An arginine on a helix of an Enterococcus HNH endonuclease lies amid the surface addressed here by a nanobody, with tyrosine, leucine and lysine side chains nearby. All structures and binding effects below are computed rather than measured, and may be mistaken.

Target sequence: MPIDSFYKSKRWIKKKNAILRRYQYECQESKRYGIRVKAEMVHHIYPRKEYPELAFVDWNLLPLTHKKHNMFHDRENDEIIGEGLYWQRKRQKEFERWKKDRESPPPFEI

Starting nanobody: QVQLQESGGGLVQAGGSLRLSCAASGSISSIDSAGWYRQAPGKQREFVAISYLNKISPAGSVKGRFTISRDNAKNTVYLQMNSLEPEDTAVYYCNVLDGDDEYWGQGTQVTVSA

A model of the two together, with the target as the first chain:
């Protein structure tokens, strides 16, 4: 069985390309400043390691350049930093709703 | 419906300090996320610092020198700027999220002379 990272999986590549296409391949952080530049990757606003259930959830996915993505991460402490925190605030309502639903008792059997 | 007004800029010698203020007025409920950005002549606007929840995160180029803070009772955001360098010369803009709406101030000039 091949050793695949998450980012090499067919499911991820398909989702990434769909998200990039939805955002017209534009870096969303650069767009805040009126700058149009091509996105090179898709960032997880709430990190996949902490929130694997959000890995394919559209509101958690953000097209960026590699440069902007690197500025969002403190890789030594495995933390979201800088402008990455702006996007977590921007998605806070969706995140809190997801957390509340996850922590509530499940509905009586479906 | 929210207006942001920066103040506290000016001329300062290298090594000096300034404190920028950003007062929010209008129909604002709270300041949950605030940031500072800057733009030097001929350059793109760049990130300086952000405050969100209990986290403060400066840009690498200003880490250890600049500190963002907030006074939510006054709807005011601050940027304490220490050990200023001529490369810090720029127009400084505050940025606030209120709900899903992003607001920008008009900017305040900071000039750091050698």
């Amino acid at each position: 069985m091949p050793i695949d990272s998450f980012y090499k999986s067919k499911r991820w590549i398909k989702k990434k390309n769909a998200i990039l296409r939805r955002y017209q391949y534009e870096c969303q952080e650069s767009k805040r400043y009126g700058i149009r530049v091509k996105a090179e990757m898709v960032h997880h606003i709430y990190p996949r390691k902490e929130y694997p259930e959000l890995a394919f959830v559209d509101w958690n996915l953000l097209p960026l350049t590699h440069k902007k993505h690197n500025m969002f991460h403190d890789r030594e402490n495995d933390e979201i930093i800088g402008e990455g925190l702006y996007w977590q605030r921007k998605r806070q309502k969706e995140f809190e709703r997801w957390k509340k639903d996850r922590e509530s008792p499940p509905p009586f059997e479906i | 419906q929210v207006q942001l007004q920066e103040s506290g800029g000016g001329l300062v010698q290298a090594g000096g300090s300034l404190r920028l203020s950003c007062a929010a007025s209008g129909s604002i409920s709270s300041i949950d996320s605030a940031g500072w950005y800057r733009q030097a002549p001929g350059k793109q606007r760049e990130f300086v610092a952000i405050s969100y929840l209990n986290k403060i995160s400066p840009a690498g180029s200003v880490k250890g020198r600049f500190t963002i803070s907030r006074d939510n009772a006054k709807n005011t955001v601050y940027l304490q700027m220490n050990s200023l360098e001529p490369e810090d010369t720029a127009v400084y803009y505050c940025n606030v999220l209120d709900g899903d709406d992003e607001y920008w101030g008009q900017g305040t000039q900071v000039t750091v002379s050698a």

Numbering is sequential along each chain, with no antibody scheme applied. That arginine, target Arg89, initially meets all three CDRs of the binder, while binder framework residues contact target Arg32, Tyr33 and Ile35. Each trial modifies the incumbent, the best design so far, and is compared with it. Substitutions are always in the binder and are carried forward only where stated.

## Trial 1: I50T

I50T is predicted to be deleterious. In CDR2, binder Ile50 rests against target Gly82, Leu85 and Tyr86, whereas threonine reaches only Gly82. Binder Asp32 and Gly99 also lose their bonds to target Arg89. Threonine apparently gives up packing without forming a replacement bond, and a new hydrogen bond from binder Tyr37 to target Glu83 does not compensate.

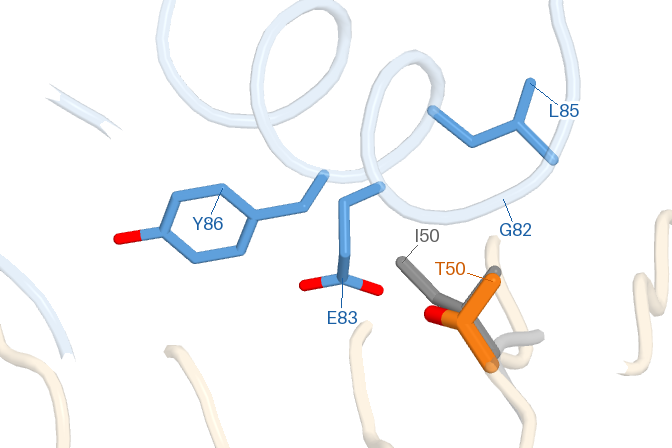
I50T beside target Gly82, Glu83, Leu85 and Tyr86, with the old side chain gray, the new one orange and target residues blue. Each close-up shows one of several predicted models, with close polar atoms joined by dashes; the discussion ignores those that don't recur across predictions.

## Trial 2: K55L

K55L is predicted to be neutral, so the incumbent stands. Lysine and leucine at this CDR2 position both lie against target Leu85, suggesting that the contact needs only a stretch of hydrocarbon.

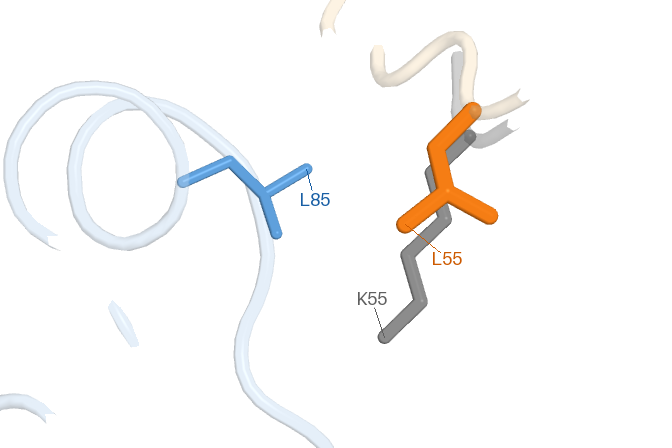
K55L next to target Leu85.

## Trial 3: E102H

The E102H variant is expected to be a much weaker binder. In CDR3, binder Glu102 forms a salt bridge with target Arg32 and both hydrogen-bonds to and packs against target Tyr86. With histidine, the complex cannot be modelled reliably, plausibly because the negative charge that pairs with the arginine is gone.

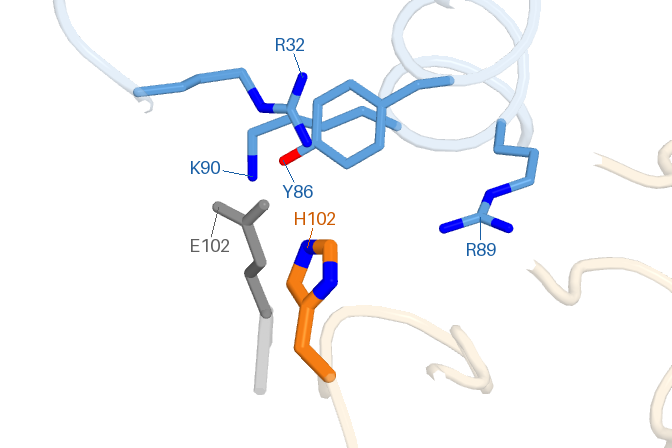
E102H with target Arg32, Tyr86, Arg89 and Lys90.

## Trial 4: L97S

L97S gives a poorer predicted binder. Binder Leu97, in CDR3, nestles against the ring of target Tyr86 and the long side chains of target Arg89 and Lys90. Serine only grazes Arg89, and the backbone of binder Asp100 loses its hydrogen bond to Lys90. Serine is probably too small and polar to fill this space.

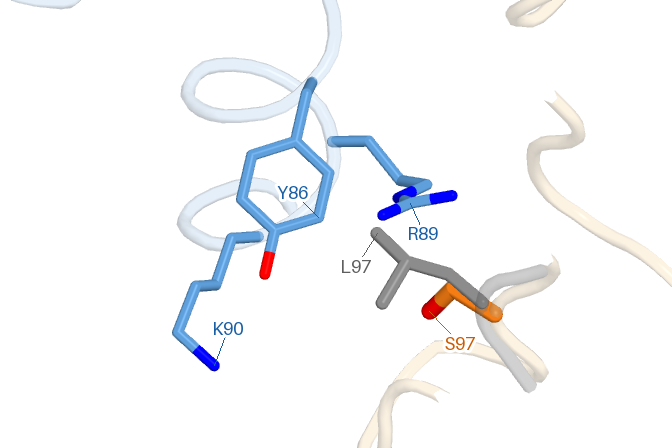
L97S among target Tyr86, Arg89 and Lys90.

## Trial 5: L97E

L97E is predicted to be very harmful. Leucine's packing against target Tyr86, Arg89 and Lys90 gives way to an uncertain binding mode. Although the target's arginine and lysine might seem to invite an acid, this position likely faces their hydrocarbon stems, where a carboxylate is costly to bury.

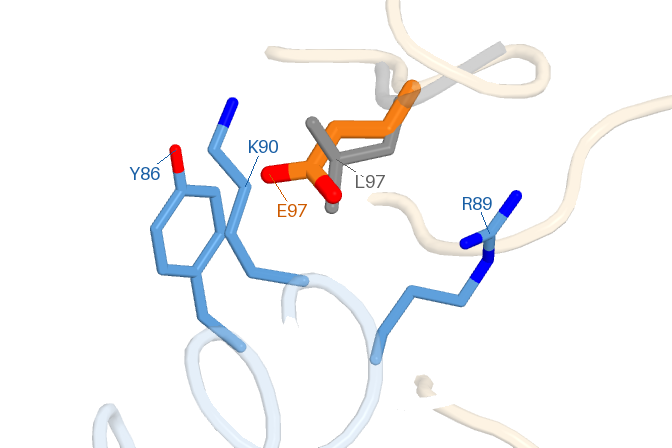
L97E, overlaid on the earlier design's pose, near target Tyr86, Arg89 and Lys90.

## Trial 6: K55S+S57T+N95F

Together, K55S+S57T+N95F are predicted to be strongly deleterious. In the incumbent binder, Lys55 touches target Leu85, Ser57 in CDR2 hydrogen-bonds to the backbone of target Gly82, and Asn95 in CDR3 skims target Arg32 and Tyr86. The variant has no dependable placement, and the three effects cannot be separated.

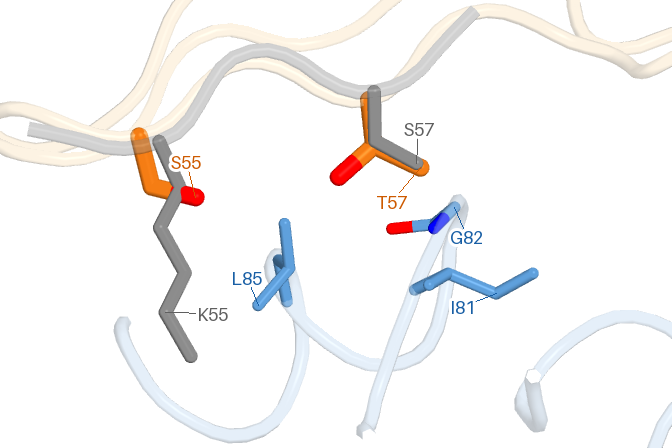
S57T and K55S, overlaid on the earlier design's pose, near target Ile81, Gly82 and Leu85.

## Trial 7: S57L

With S57L, the nanobody is expected to be a far weaker binder. Leucine lacks the hydroxyl that serine offers to the backbone of target Gly82, and no convincing complex emerges. Such a close approach to the main chain probably suits a small polar residue.

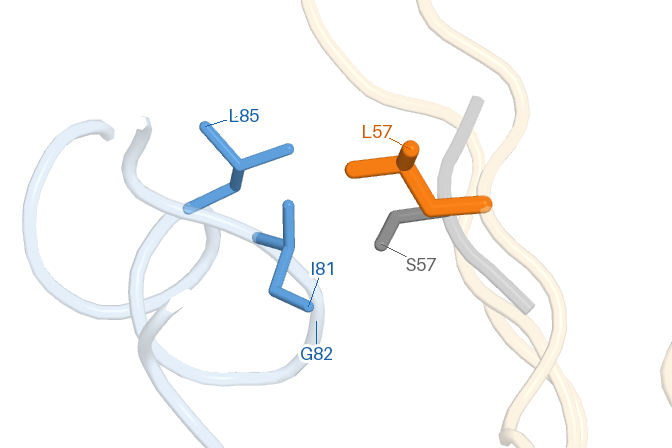
S57L beside target Ile81, Gly82 and Leu85.

## Trial 8: S57M

S57M is predicted to be harmful. Methionine trades the hydrogen bond to target Gly82 for packing on target Ile81. Binder Tyr37 gains a bond to target Glu83, but binder Ile50, Lys55 and Gly99 lose contact with target Gly82, Leu85 and Arg89, respectively. The flexible side chain may fit more easily than leucine while still disturbing its neighbors.

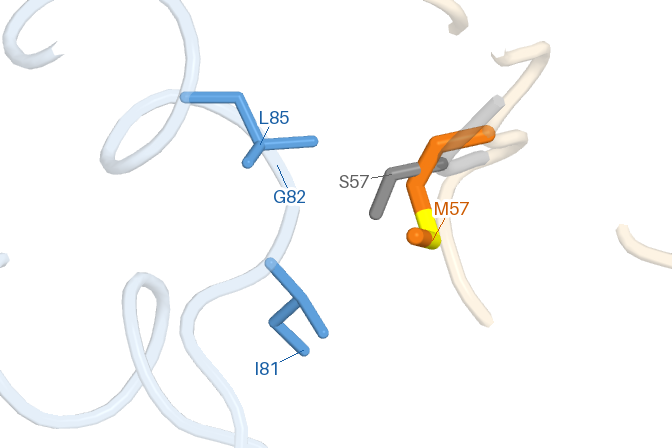
S57M beside target Ile81, Gly82 and Leu85.

## Trial 9: I50P+D98N+D100S

I50P+D98N+D100S yields a much poorer predicted binder. Proline keeps none of isoleucine's target contacts. In CDR3, binder position 98 stays disengaged, and Ser100 preserves the backbone bond to target Lys90. The nanobody shifts, gaining a bond from its Tyr37 to target Glu83 but parting its Asp32 from target Arg89 and its Phe47 from target Gly82. Proline may distort CDR2, although its effect is not isolated.

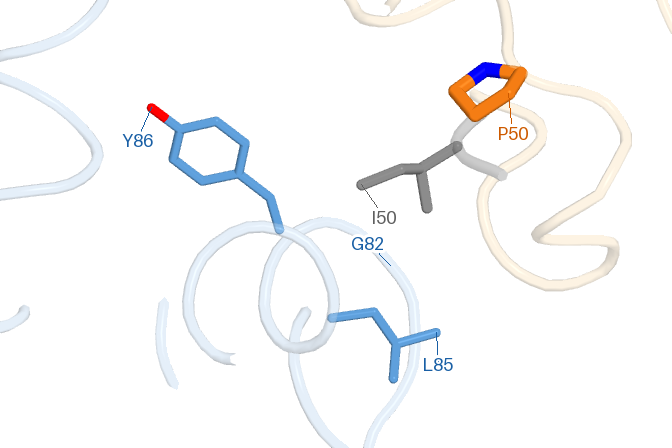
I50P with target Gly82, Leu85 and Tyr86.

## Trial 10: D32E+L53Y+S57E

The combination D32E+L53Y+S57E is predicted to be highly deleterious. It alters the CDR1 aspartate that pairs with target Arg89, a CDR2 leucine that brushes target Gln92, and the serine bonded to target Gly82. The resulting arrangement is too uncertain to interpret. A bulkier residue 57 is a plausible contributor, given the leucine and methionine results.

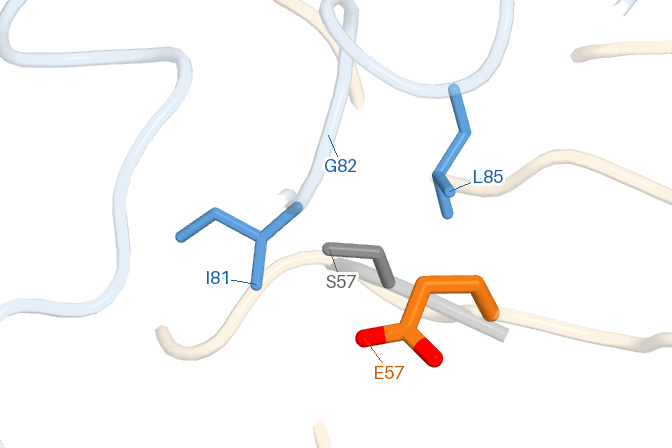
S57E near target Ile81, Gly82 and Leu85.

## Trial 11: I50N+Y52W+D98Q

I50N+Y52W+D98Q is expected to be a stronger binder and becomes the incumbent. Binder Asn50 replaces isoleucine's packing with hydrogen bonds to target Glu83 and the Gly82 backbone. In CDR2, binder Trp52 keeps tyrosine's contacts with target Leu85, Gln88 and Arg89 and adds Gln92, while binder Gln98 only skims Arg89. Binder Tyr37 gains a bond to target Glu83, and binder Gly99 loses its bond to target Arg89. The new polar contacts may explain the gain, but this trial cannot apportion credit.

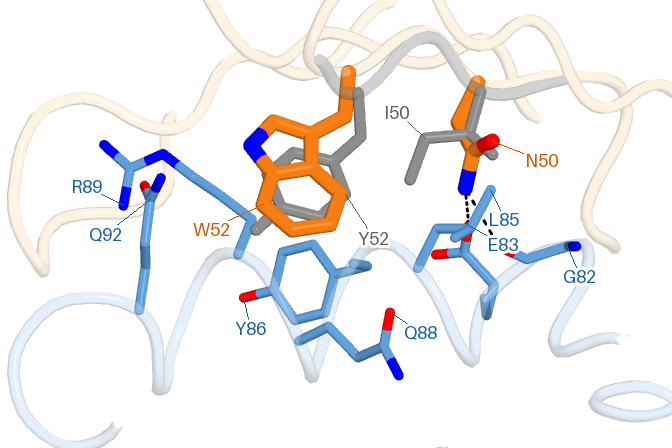
Y52W and I50N with target Gly82, Glu83, Leu85, Tyr86, Gln88, Arg89 and Gln92.

## Trial 12: L97D

L97D is predicted to be severely harmful. Aspartate makes only glancing contact with target Tyr86, Arg89 and Lys90, where leucine packs. As with glutamate, the nearby positive charges do not seem to repay the loss of a nonpolar side chain.

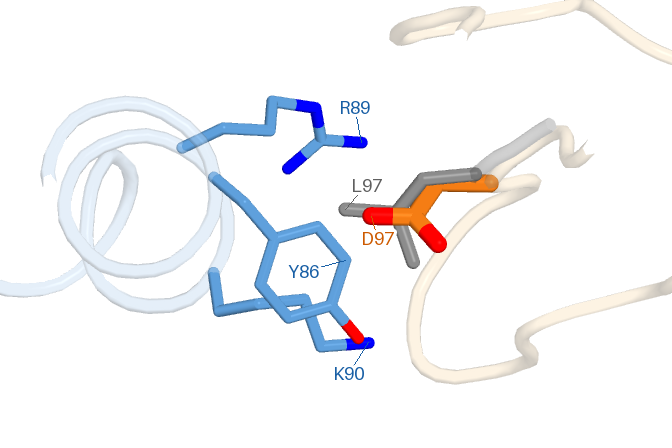
L97D among target Tyr86, Arg89 and Lys90.

## Trial 13: D32N+L97H+G99L

D32N+L97H+G99L makes a far poorer predicted binder. These substitutions remove the charge paired with target Arg89, put a polar ring in place of binder Leu97, and enlarge a CDR3 glycine lying just beside that arginine. No trustworthy pose results, and any of the three could be responsible.

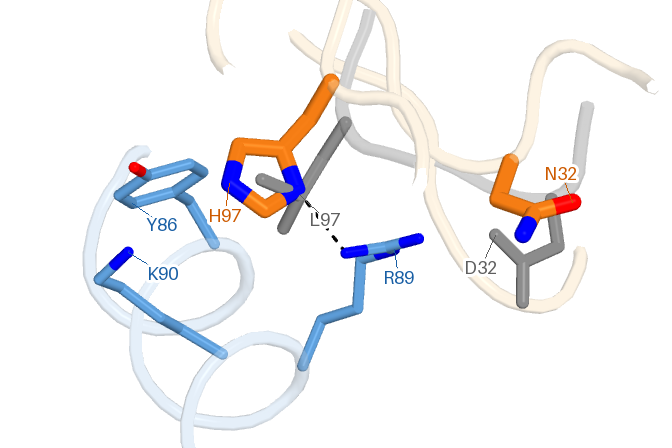
L97H and D32N near target Tyr86, Arg89 and Lys90.

## Trial 14: S57T+D100I+E102A

S57T+D100I+E102A is expected to be a much weaker binder. The original residues bond to target Gly82, Lys90, and Arg32 and Tyr86, respectively, and the variant's position on the target is unresolved. Losing binder Glu102 might suffice, as E102H suggests, but the other substitutions may contribute.

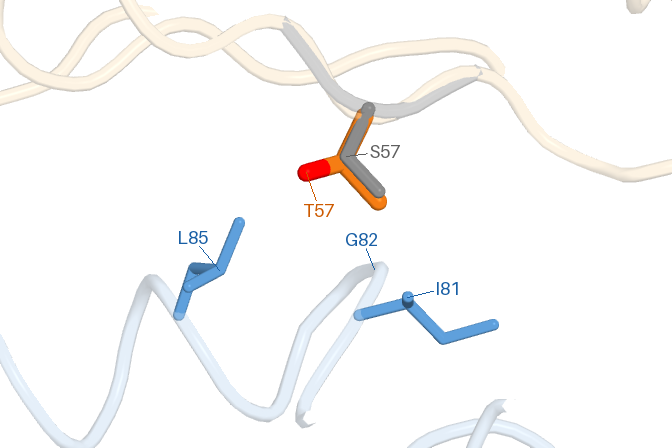
S57T, overlaid on the earlier design's pose, near target Ile81, Gly82 and Leu85.

## Trial 15: N50S+L97Y+G99R

A strongly deleterious effect is predicted for N50S+L97Y+G99R. No reliable complex is obtained, so explanations are tentative. Serine may not reach asparagine's partners, target Gly82 and Glu83. Tyrosine may crowd the space leucine fills, and the new arginine brings positive charge close to target Arg89.

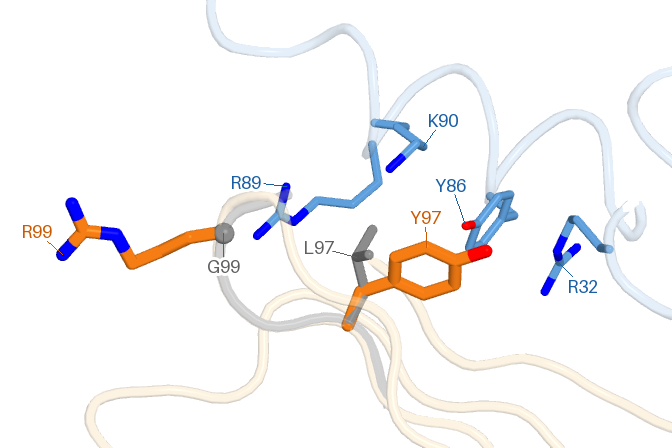
L97Y and G99R, overlaid on the earlier design's pose, near target Arg32, Tyr86, Arg89 and Lys90.

## Trial 16: W52Y

W52Y is predicted to be beneficial, and the variant becomes the incumbent. The restored tyrosine retains target Leu85 and Arg89, and exchanges Gln88 and Gln92 for Tyr86. Binder Ser33 now hydrogen-bonds to target Arg89 and binder Leu53 packs against target Gln88 and Arg89, although binder Asp32 loses its salt bridge. The smaller ring may let its neighbors settle closer. The reversion also indicates that the earlier gain comes from I50N, D98Q or both.

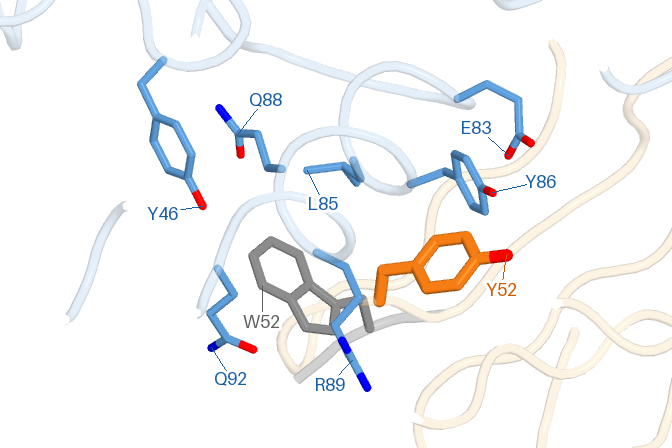
W52Y with target Glu83, Leu85, Tyr86, Gln88, Arg89 and Gln92.

## Trial 17: S33V

S33V produces a better predicted binder and is carried forward. In CDR1, valine replaces serine's hydrogen bond to target Arg89 with packing against Tyr86 and Arg89. Binder Asp32 recovers its salt bridge, and binder Phe47 reaches target Met71. Binder Asn50, Tyr52 and Leu53 lose contacts with target Glu83, Tyr86 and Gln88, respectively. Valine plausibly covers the arginine's stem while leaving its charged tip to the aspartate.

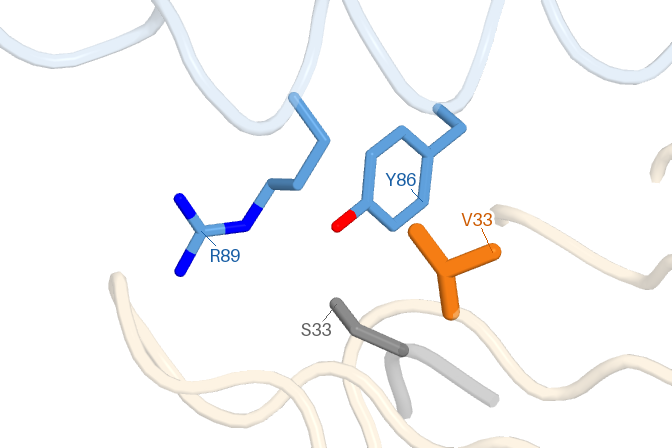
S33V against target Tyr86 and Arg89.

## Trial 18: S29T+V33L+L97F

S29T+V33L+L97F is predicted to be very harmful. Binder residue 29, in CDR1, remains unengaged, Leu33 keeps valine's partners, and Phe97 adds target Lys90 to leucine's. Binder Tyr52 and Gly99 gain hydrogen bonds to target Gln92 and Arg89, while binder Phe47, Asn95 and Asp100 lose their links to target Met71, Arg32 and Lys90, respectively. These exchanges do not clearly explain so large an effect, although the two enlarged side chains may overfill a shared space.

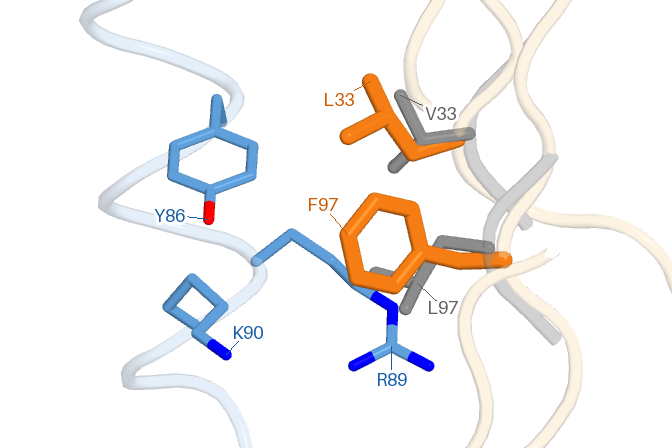
L97F and V33L near target Tyr86, Arg89 and Lys90, with the old binder overlaid on the new pose.

## Trial 19: Y52R

The Y52R variant is expected to be a weaker binder. Arginine keeps tyrosine's contacts with target Leu85 and Arg89 and adds a hydrogen bond to target Gln92, so the contacts alone do not account for the decline. Repulsion from Arg89 or loss of the rigid ring may be responsible.

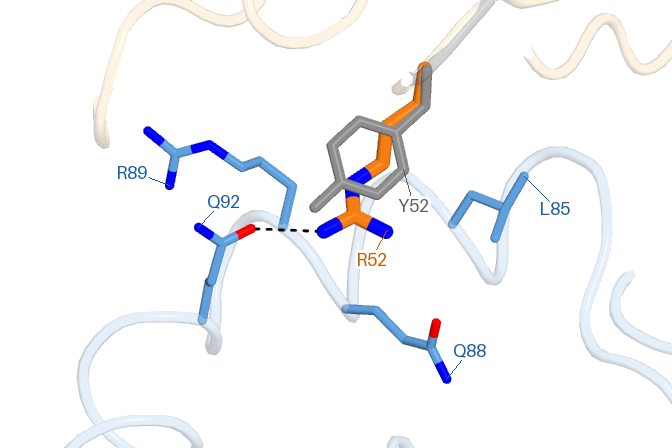
Y52R with target Leu85, Gln88, Arg89 and Gln92.

## The resulting design and what the target favors

The best design is that of trial 17, carrying S33V+I50N+D98Q. It is expected to be a much stronger binder than the starting nanobody, and its interface is modelled with confidence.

Final sequence: QVQLQESGGGLVQAGGSLRLSCAASGSISSIDVAGWYRQAPGKQREFVANSYLNKISPAGSVKGRFTISRDNAKNTVYLQMNSLEPEDTAVYYCNVLQGDDEYWGQGTQVTVSA

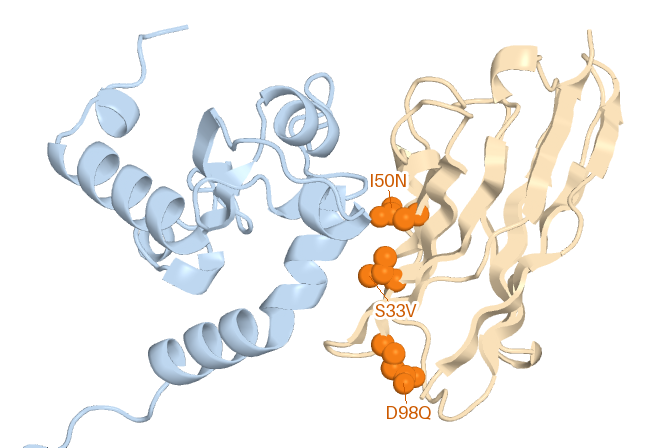
The whole final complex, with the target pale blue, the binder pale orange and side chains that differ from the start as orange spheres.

The predictions favor modest nonpolar side chains, binder Val33 and Leu97, against target Tyr86 and Arg89, with acids placed where they can meet charged tips. Binder Glu102 pairs with target Arg32, and binder Asp32 and Asp100 with target Arg89 and Lys93, although only Glu102 is tested alone. At target Gly82, the favored design offers small hydrogen-bonding residues, binder Ser57 and Asn50, the latter's benefit unseparated from that of Gln98. Against target Leu85, tyrosine is preferred at binder position 52, while position 55 accepts lysine or leucine. The untested binder framework residues Tyr37, Gln44, Arg45, Phe47 and Trp104 complete the interface around target Arg32, Tyr33, Ile35, Met71 and Glu83.

In the binder, the predictions argue against serine or acids at 97, bulky residues at 57, threonine at 50, tryptophan or arginine at 52, and loss of the carboxylate at 102. Aromatic rings at 97 also fare badly, though only in combinations.